Designing a minibinder against a Paenibacillus PqqD family chaperone

A methionine sits in a loop between two strands of the target, a PqqD family peptide modification chaperone from Paenibacillus. Around it lies the binding site, a hydrophobic strand surface bordered by charged residues. All structures and outcomes here are computed, so experiments could tell a different story.

Target sequence: MLLALVRAKKRGLLMTTYKLKDSVKMELNEGDLMIVDMETGFVGKGNKHAYQILSLLSEQKTVNDVVNVLKSQFHESQIERIEKSVPSVLEWAVERDLVLSHP

Starting binder, 86 residues: MEEEIKSYLREVFRKFLKKLVKNFPDISEERLERIVKEFPYYFIYQYFKKNKLPPNEKLIKKVVEELEDELIGAAFTALENVRKKQ

Folding the sequences together gives this model.
Amino acid sequence: MLLALVRAKKRGLLMTTYKLKDSVKMELNEGDLMIVDMETGFVGKGNKHAYQILSLLSEQKTVNDVVNVLKSQFHESQIERIEKSVPSVLEWAVERDLVLSHP
Amino acid sequence: MEEEIKSYLREVFRKFLKKLVKNFPDISEERLERIVKEFPYYFIYQYFKKNKLPPNEKLIKKVVEELEDELIGAAFTALENVRKKQ
Repeated sequence: MLLALVRAKKRGLLMTTYKLKDSVKMELNEGDLMIVDMETGFVGKGNKHAYQILSLLSEQKTVNDVVNVLKSQFHESQIERIEKSVPSVLEWAVERDLVLSHP
Repeated sequence: MEEEIKSYLREVFRKFLKKLVKNFPDISEERLERIVKEFPYYFIYQYFKKNKLPPNEKLIKKVVEELEDELIGAAFTALENVRKKQ
């Protein structure tokens, strides 16, 4: 039971697509990210890594899609950071209703 | 329509300003003024989009320009209040 639930959750996370809501605007200034949802009035603070990840979501992408794009843009020493931060940033964005997610 | 959009902008943008200065208490006055001049257009365009209305460019410009000084004053007051409490 528990192992099957863990496997289903992992598969669901890999299949889930994410897209930044059209109402969300982002502005990066000297490494500080400002995120605003013009529909809800949300204001959030992030960093350049969150900006790099969320900027790829103008169209629907899975976690692996985002990771693969970023891997192609950064030195091999950054791969572990990218693989850990992408799911974390996407979860953060889902919790704050900044992205549309479809399992 | 004009008064509805002004009421909407006053409510939404004042809430936005409070959240903005709380999250970015070190924001420069230049950046804050630019946001106050530019972001009301984004909020009003989103209003038209959400309500499936074609944007009325002349009405939008009129509303934003008429409220600009009020919103600039509100923004700097909100920033000043946050900075005094730090």

That methionine is the target's M38, and the binder's helix 2 lies against it and the nearby M34. Helix 1 covers the target's V36 and V43. Each candidate makes one or more swaps in the incumbent, the best binder so far.

Candidate 1. F24->Y changes the binder loop residue that rests on the target's M34 and K45. The candidate is predicted to bind worse. The tyrosine keeps those contacts and adds hydrogen bonds to the target's D32 and L33 backbone, but binder K19 loses its bond to the target's G41 backbone. Accommodating the hydroxyl may cost more than it returns.

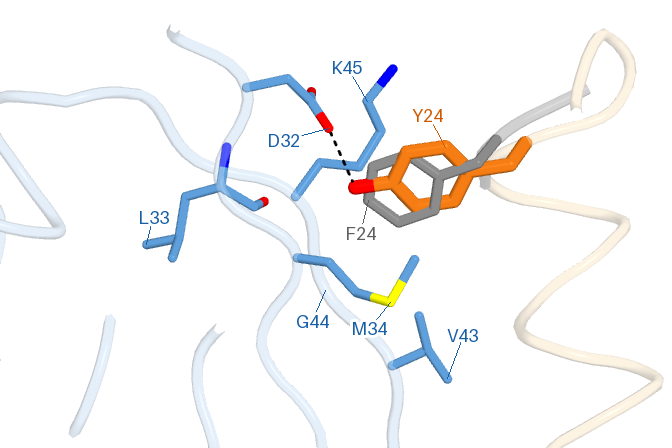
F24->Y beside target D32, L33, M34 and K45, with the old side chain gray, the new one orange and target residues blue. Dashes in these pictures mark polar contacts in a single prediction; the text goes by what most predictions agree on, which may be fewer bonds.

Candidate 2. N23->Q lengthens a helix 1 amide that touches the target's V43. Predicted binding is about the same. Glutamine meets the same valine, and its extra methylene seems to find nothing more.

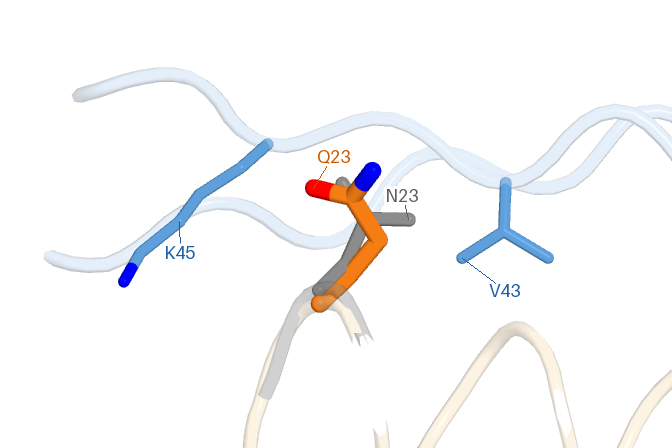
N23->Q with target V43 and K45.

Candidate 3. F43->I replaces a helix 2 ring lying against the target's M38. This one is predicted to bind far worse. Isoleucine only grazes the methionine, and new polar contacts from binder R31 to the target's E27 and D32 do not compensate. The shorter, branched side chain probably cannot cover M38 as the ring does.

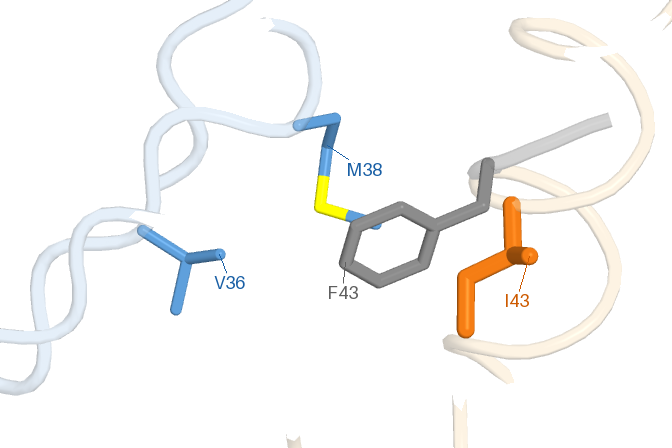
F43->I with target V36 and M38.

Candidate 4. F39->Y adds a hydroxyl to the helix 2 ring that contacts the target's M34 and M38. The model predicts better binding, and this becomes the incumbent. Tyrosine holds both methionines, reaches the target's K25 and hydrogen-bonds to its E27. The position appears to suit a ring with a polar tip, since it lies where hydrophobic surface meets charge.

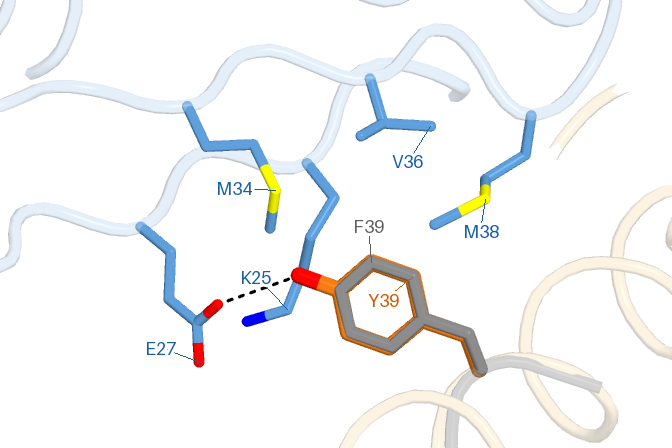
F39->Y with target K25, E27, M34 and M38.

Candidate 5. R34->P/Y39->P/F43->M alters helix 2, where R34 pairs with the target's E27, Y39 spans its K25, E27, M34 and M38, and F43 touches M38. The combination is predicted to bind worse. The binder shifts on the target. P34 hardly reaches K25, P39 keeps only M38, and M43 barely meets that methionine. Lost rings and helix strain from the prolines are both plausible causes.

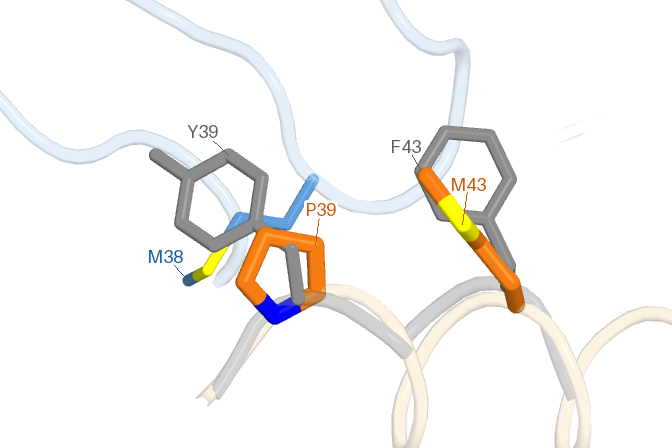
Y39->P/F43->M near target M38, with the old binder overlaid on the new pose.

Candidate 6. R34->Q/Y42->D removes the helix 2 arginine paired with the target's E27 and a ring resting on its K25 and M38. There is no real change in predicted binding. Q34 has no lasting contact, while D42 forms a salt bridge with K25 and still touches M38. Either the old side chains contribute little or the new bridge offsets their loss.

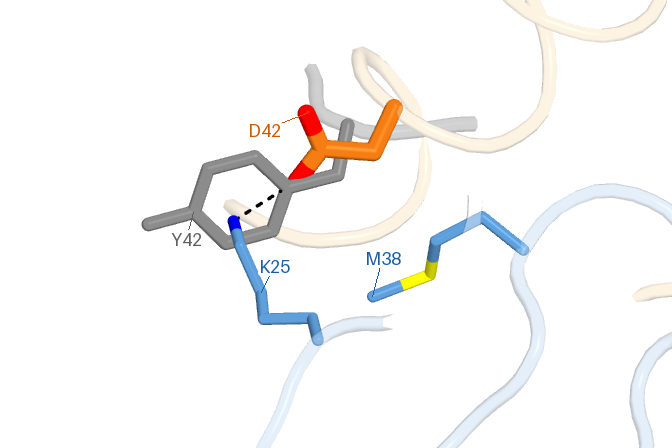
Y42->D with target K25 and M38.

Candidate 7. N23->E puts an acid at the helix 1 position beside the target's V43. The prediction stays level with the incumbent. Glutamate keeps the valine contact, and a hydrogen bond involving backbone forms with the target's K45, though no salt bridge does. As with glutamine, the position seems tolerant.

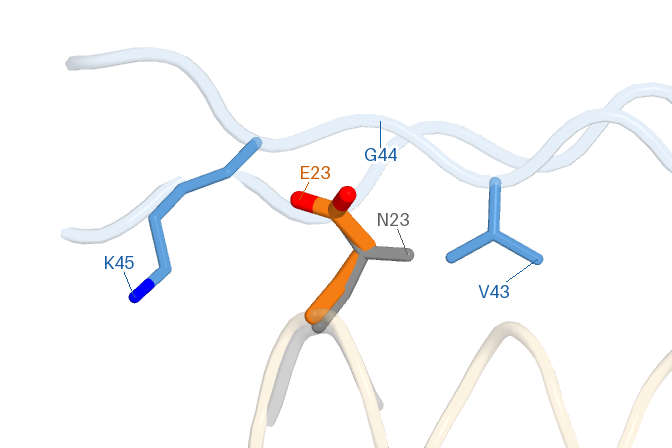
N23->E with target V43, G44 and K45.

Candidate 8. Y42->F takes the hydroxyl off the helix 2 ring that lies on the target's K25 and M38. The candidate is predicted to bind about as well. Phenylalanine makes the same contacts, suggesting that this hydroxyl does little.

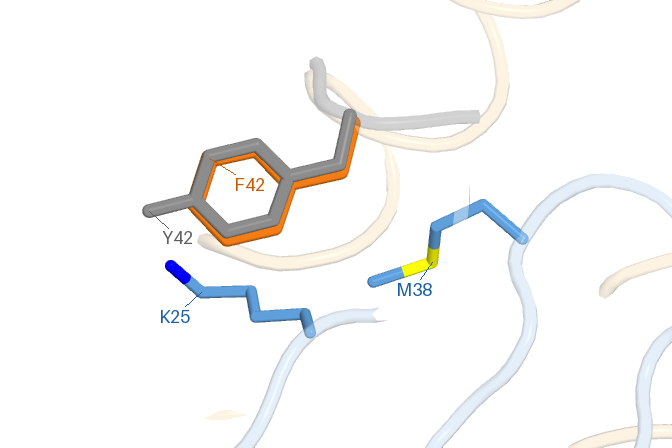
Y42->F with target K25 and M38.

Candidate 9. L20->Y/Y42->E changes a helix 1 leucine that just brushes the target's M34 and V43, along with the ring on its K25 and M38. Predicted binding is far worse. Y20 presses against the target's M34, V36 and V43, while binder I35 and Y39 lose M34 and binder R34 loses its bridge to E27. E42 touches only M38. The bulky tyrosine may be crowding out its neighbours, though the glutamate could share the blame.

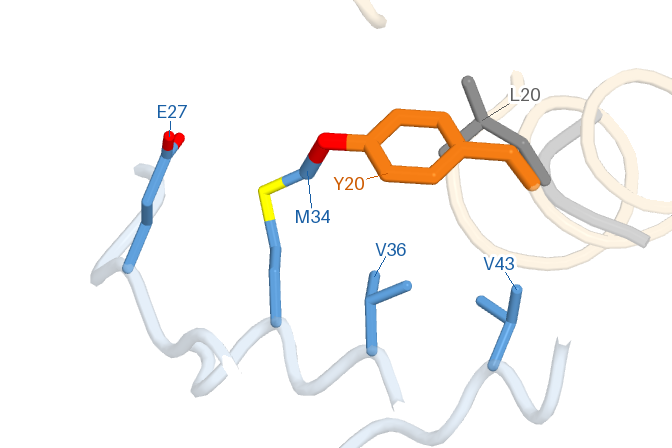
L20->Y with target E27, M34, V36 and V43.

Candidate 10. Y39->H shrinks the helix 2 ring that contacts the target's K25, E27, M34 and M38. It is predicted to bind far worse. Histidine retains only M38, and binder I35 also comes off M34. A small, polar ring probably lacks the reach and hydrophobic area this spot needs.

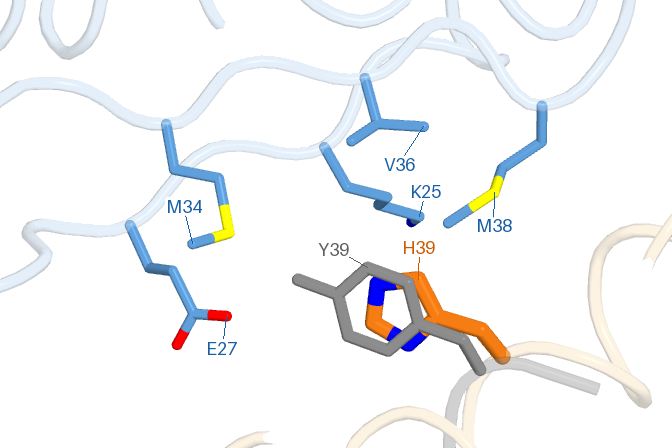
Y39->H with target K25, E27, M34 and M38.

Candidate 11. Y39->L/K50->F replaces that same tyrosine and a lysine further along helix 2, which in the incumbent barely reaches the target's E39. The model expects much worse binding. L39 touches only M38, and F50 finds no stable partner. The resemblance to the histidine result suggests that hydrophobicity cannot replace a large ring at binder position 39, although the leucine is not tested alone.

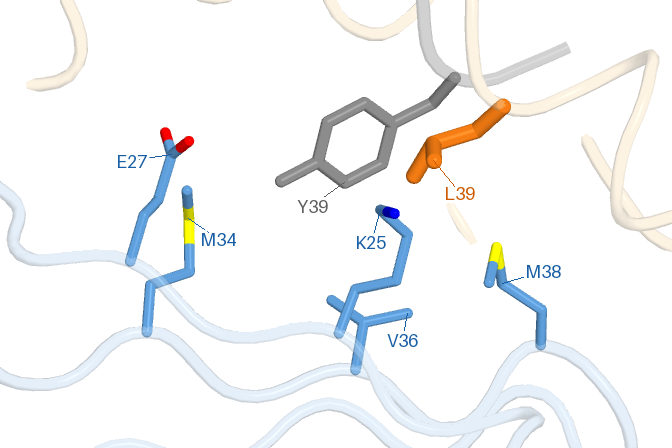
Y39->L with target K25, E27, M34 and M38.

Candidate 12. Y39->W/Y42->P/Q46->Y changes successive turns of helix 2. Y39 spans the target's K25, E27, M34 and M38, Y42 lies on K25 and M38, and Q46 touches the target's S23, M38 and E39. The candidate is predicted to bind better, and all three swaps pass into the new incumbent. W39 lies against K25 and V36, and P42 touches M38. Y46 keeps the glutamine's partners and adds a hydrogen bond to the target's D22 backbone. Larger rings on either side of a compact residue may fit this surface more closely, but no single swap can be credited.

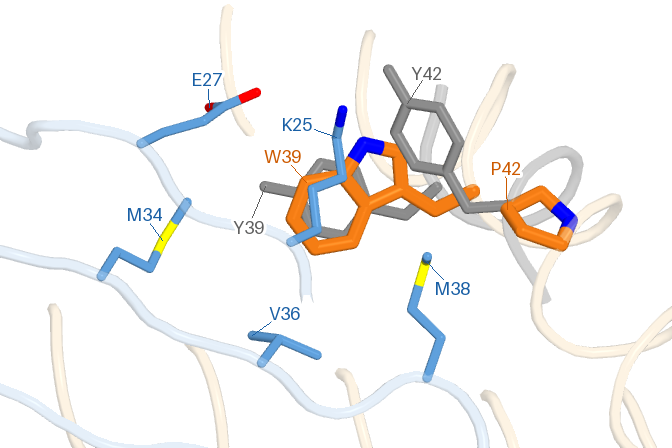
Y39->W/Y42->P with target K25, V36 and M38.

Candidate 13. F16->P/R31->A removes the helix 1 ring on the target's V36 and V43, plus a helix 2 arginine bonded to its E27, N29 and L28 backbone. Binding is far worse in the prediction. P16 touches M38 instead of the valines, and A31 has no steady contact. Uncovering the valines, disturbing helix 1 and losing the arginine's bonds could all contribute.

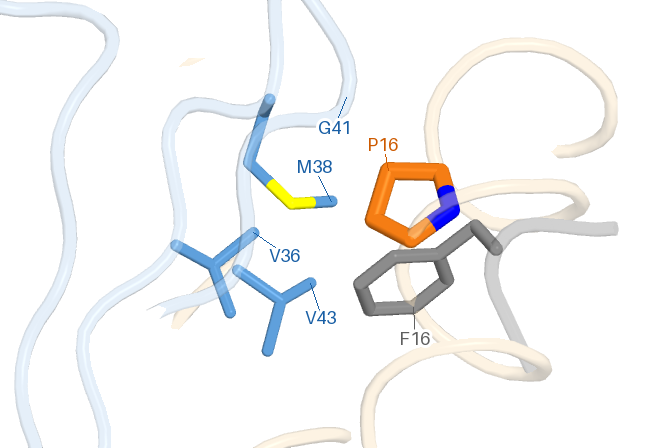
F16->P with target V36, M38 and V43.

Candidate 14. K15->R/K19->N changes two helix 1 lysines. K15 has no lasting target contact, while K19 bonds to the target's G41 backbone and touches its V43. The pair is predicted to bind better and is carried into the incumbent. R15 hydrogen-bonds to the target's T40 backbone, and N19 preserves the lysine's contacts. Binder Y8 gains a bond to the target's M38 backbone, binder V12 meets T40, and binder F16 meets G41. Together the swaps seem to seat helix 1 closer to this loop, perhaps helped by the shorter reach of asparagine.

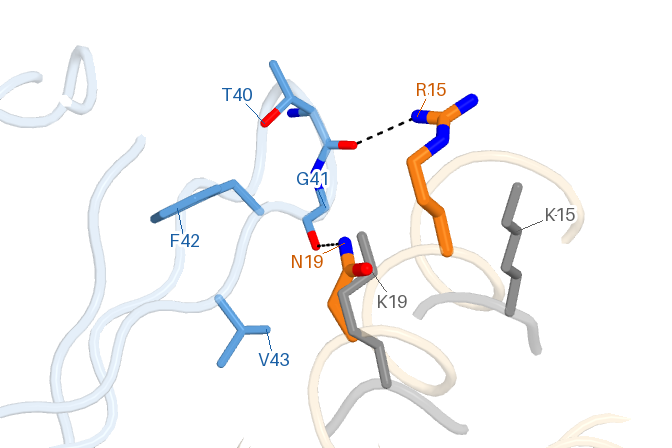
K15->R/K19->N with target T40, G41 and V43.

Candidate 15. L20->K/F43->V replaces the helix 1 leucine grazing the target's M34 and V43 and the helix 2 ring that now covers its V36 and M38. Far worse binding is predicted. K20 lies on M34, V43 of the binder keeps only M38, and helix 1 loses contacts with the target's T40, G41 and V43. A charge against hydrophobic surface is probably costly, and the lost ring echoes candidate 3.

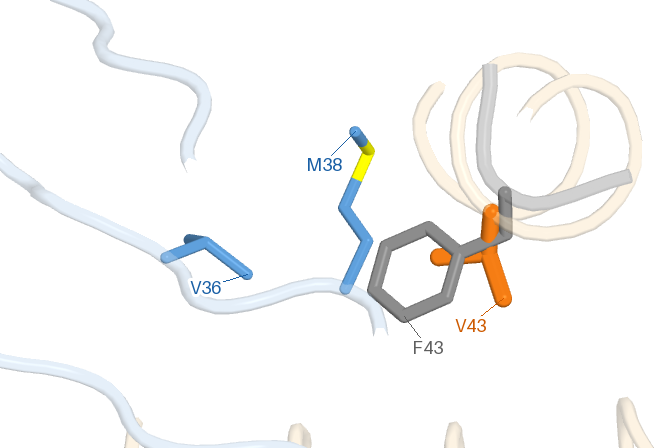
F43->V with target V36 and M38.

Candidate 16. R31->V/K49->S removes two helix 2 charges. R31 pairs with the target's E27 and touches its N29, while K49 pairs with its D22. Predicted binding is essentially unchanged. V31 scarcely reaches N29 and S49 makes no steady contact, so these salt bridges appear dispensable, perhaps because water competes for them. This also points toward F16->P as the larger problem in candidate 13, without proving it.

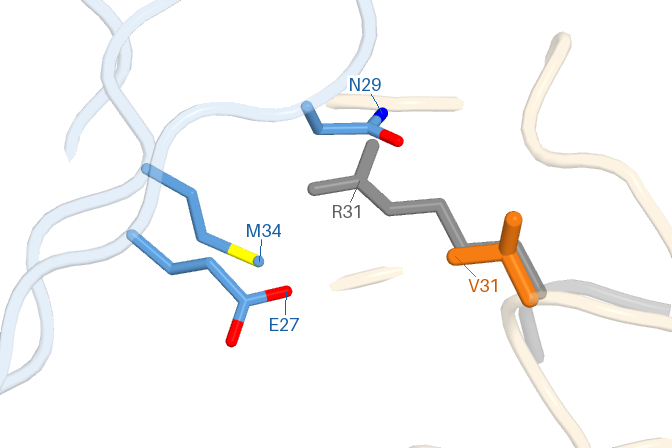
R31->V with target E27 and N29.

Candidate 17. V12->Q/F43->Y changes the helix 1 valine on the target's T40 and the helix 2 ring on its V36 and M38. The candidate is predicted to bind far worse. Q12 only brushes M38, Y43 loses V36, and helix 1 gives up contacts with the target's M38 backbone, G41 and V43. Both swaps bring polar groups to close-fitting spots, and either might unseat the helix.

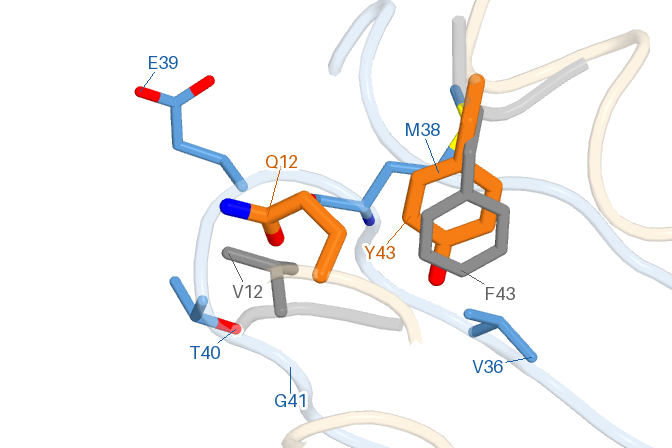
V12->Q/F43->Y with target V36, M38, T40 and G41.

The best design overall is candidate 14, which differs from the start by K15->R/K19->N/F39->W/Y42->P/Q46->Y. It is predicted to bind far better than the starting binder, and its interface is modelled with confidence.

Final binder: MEEEIKSYLREVFRRFLKNLVKNFPDISEERLERIVKEWPYPFIYYYFKKNKLPPNEKLIKKVVEELEDELIGAAFTALENVRKKQ

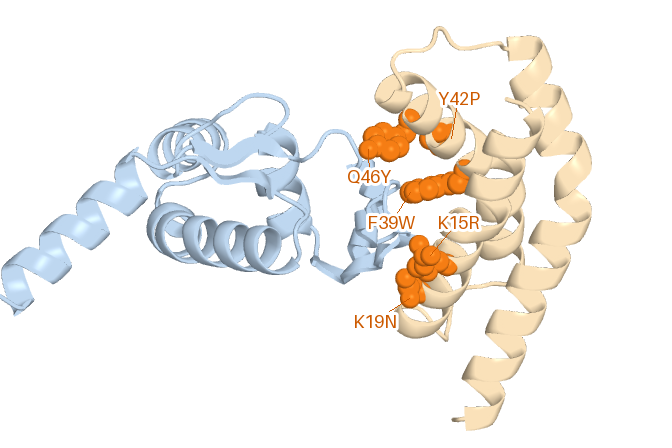
The final complex, with the target pale blue, the binder pale orange and the side chains that differ from the start as orange spheres.

The predictions favor aromatic cover over the target's M34, V36, M38 and V43. Binder position 39 does best with a large ring carrying a hydrogen-bond donor, tyrosine or tryptophan. In the final model, W39 spans the target's K25, M34 and V36 and bonds to its E27. Phenylalanine is favored at binder position 43, where every candidate with a replacement is predicted to bind worse. The models also support keeping binder F16 over the valines and F24 on M34, with Y46 against the target's D22, S23, M38 and E39.

Around this core, the predictions favor hydrogen bonds from the binder's Y8, R15 and N19 to the backbone of the target's M38, T40 and G41, with binder V12 resting on T40. Binder positions 23 and 42 accept varied side chains, and the salt bridges from 31 and 49 seem optional. The predictions argue against smaller side chains at binder positions 39 and 43 and a hydroxyl at 24. On less certain evidence from combined swaps, they also discourage bulk or charge at 20, glutamine at 12 and proline at 16.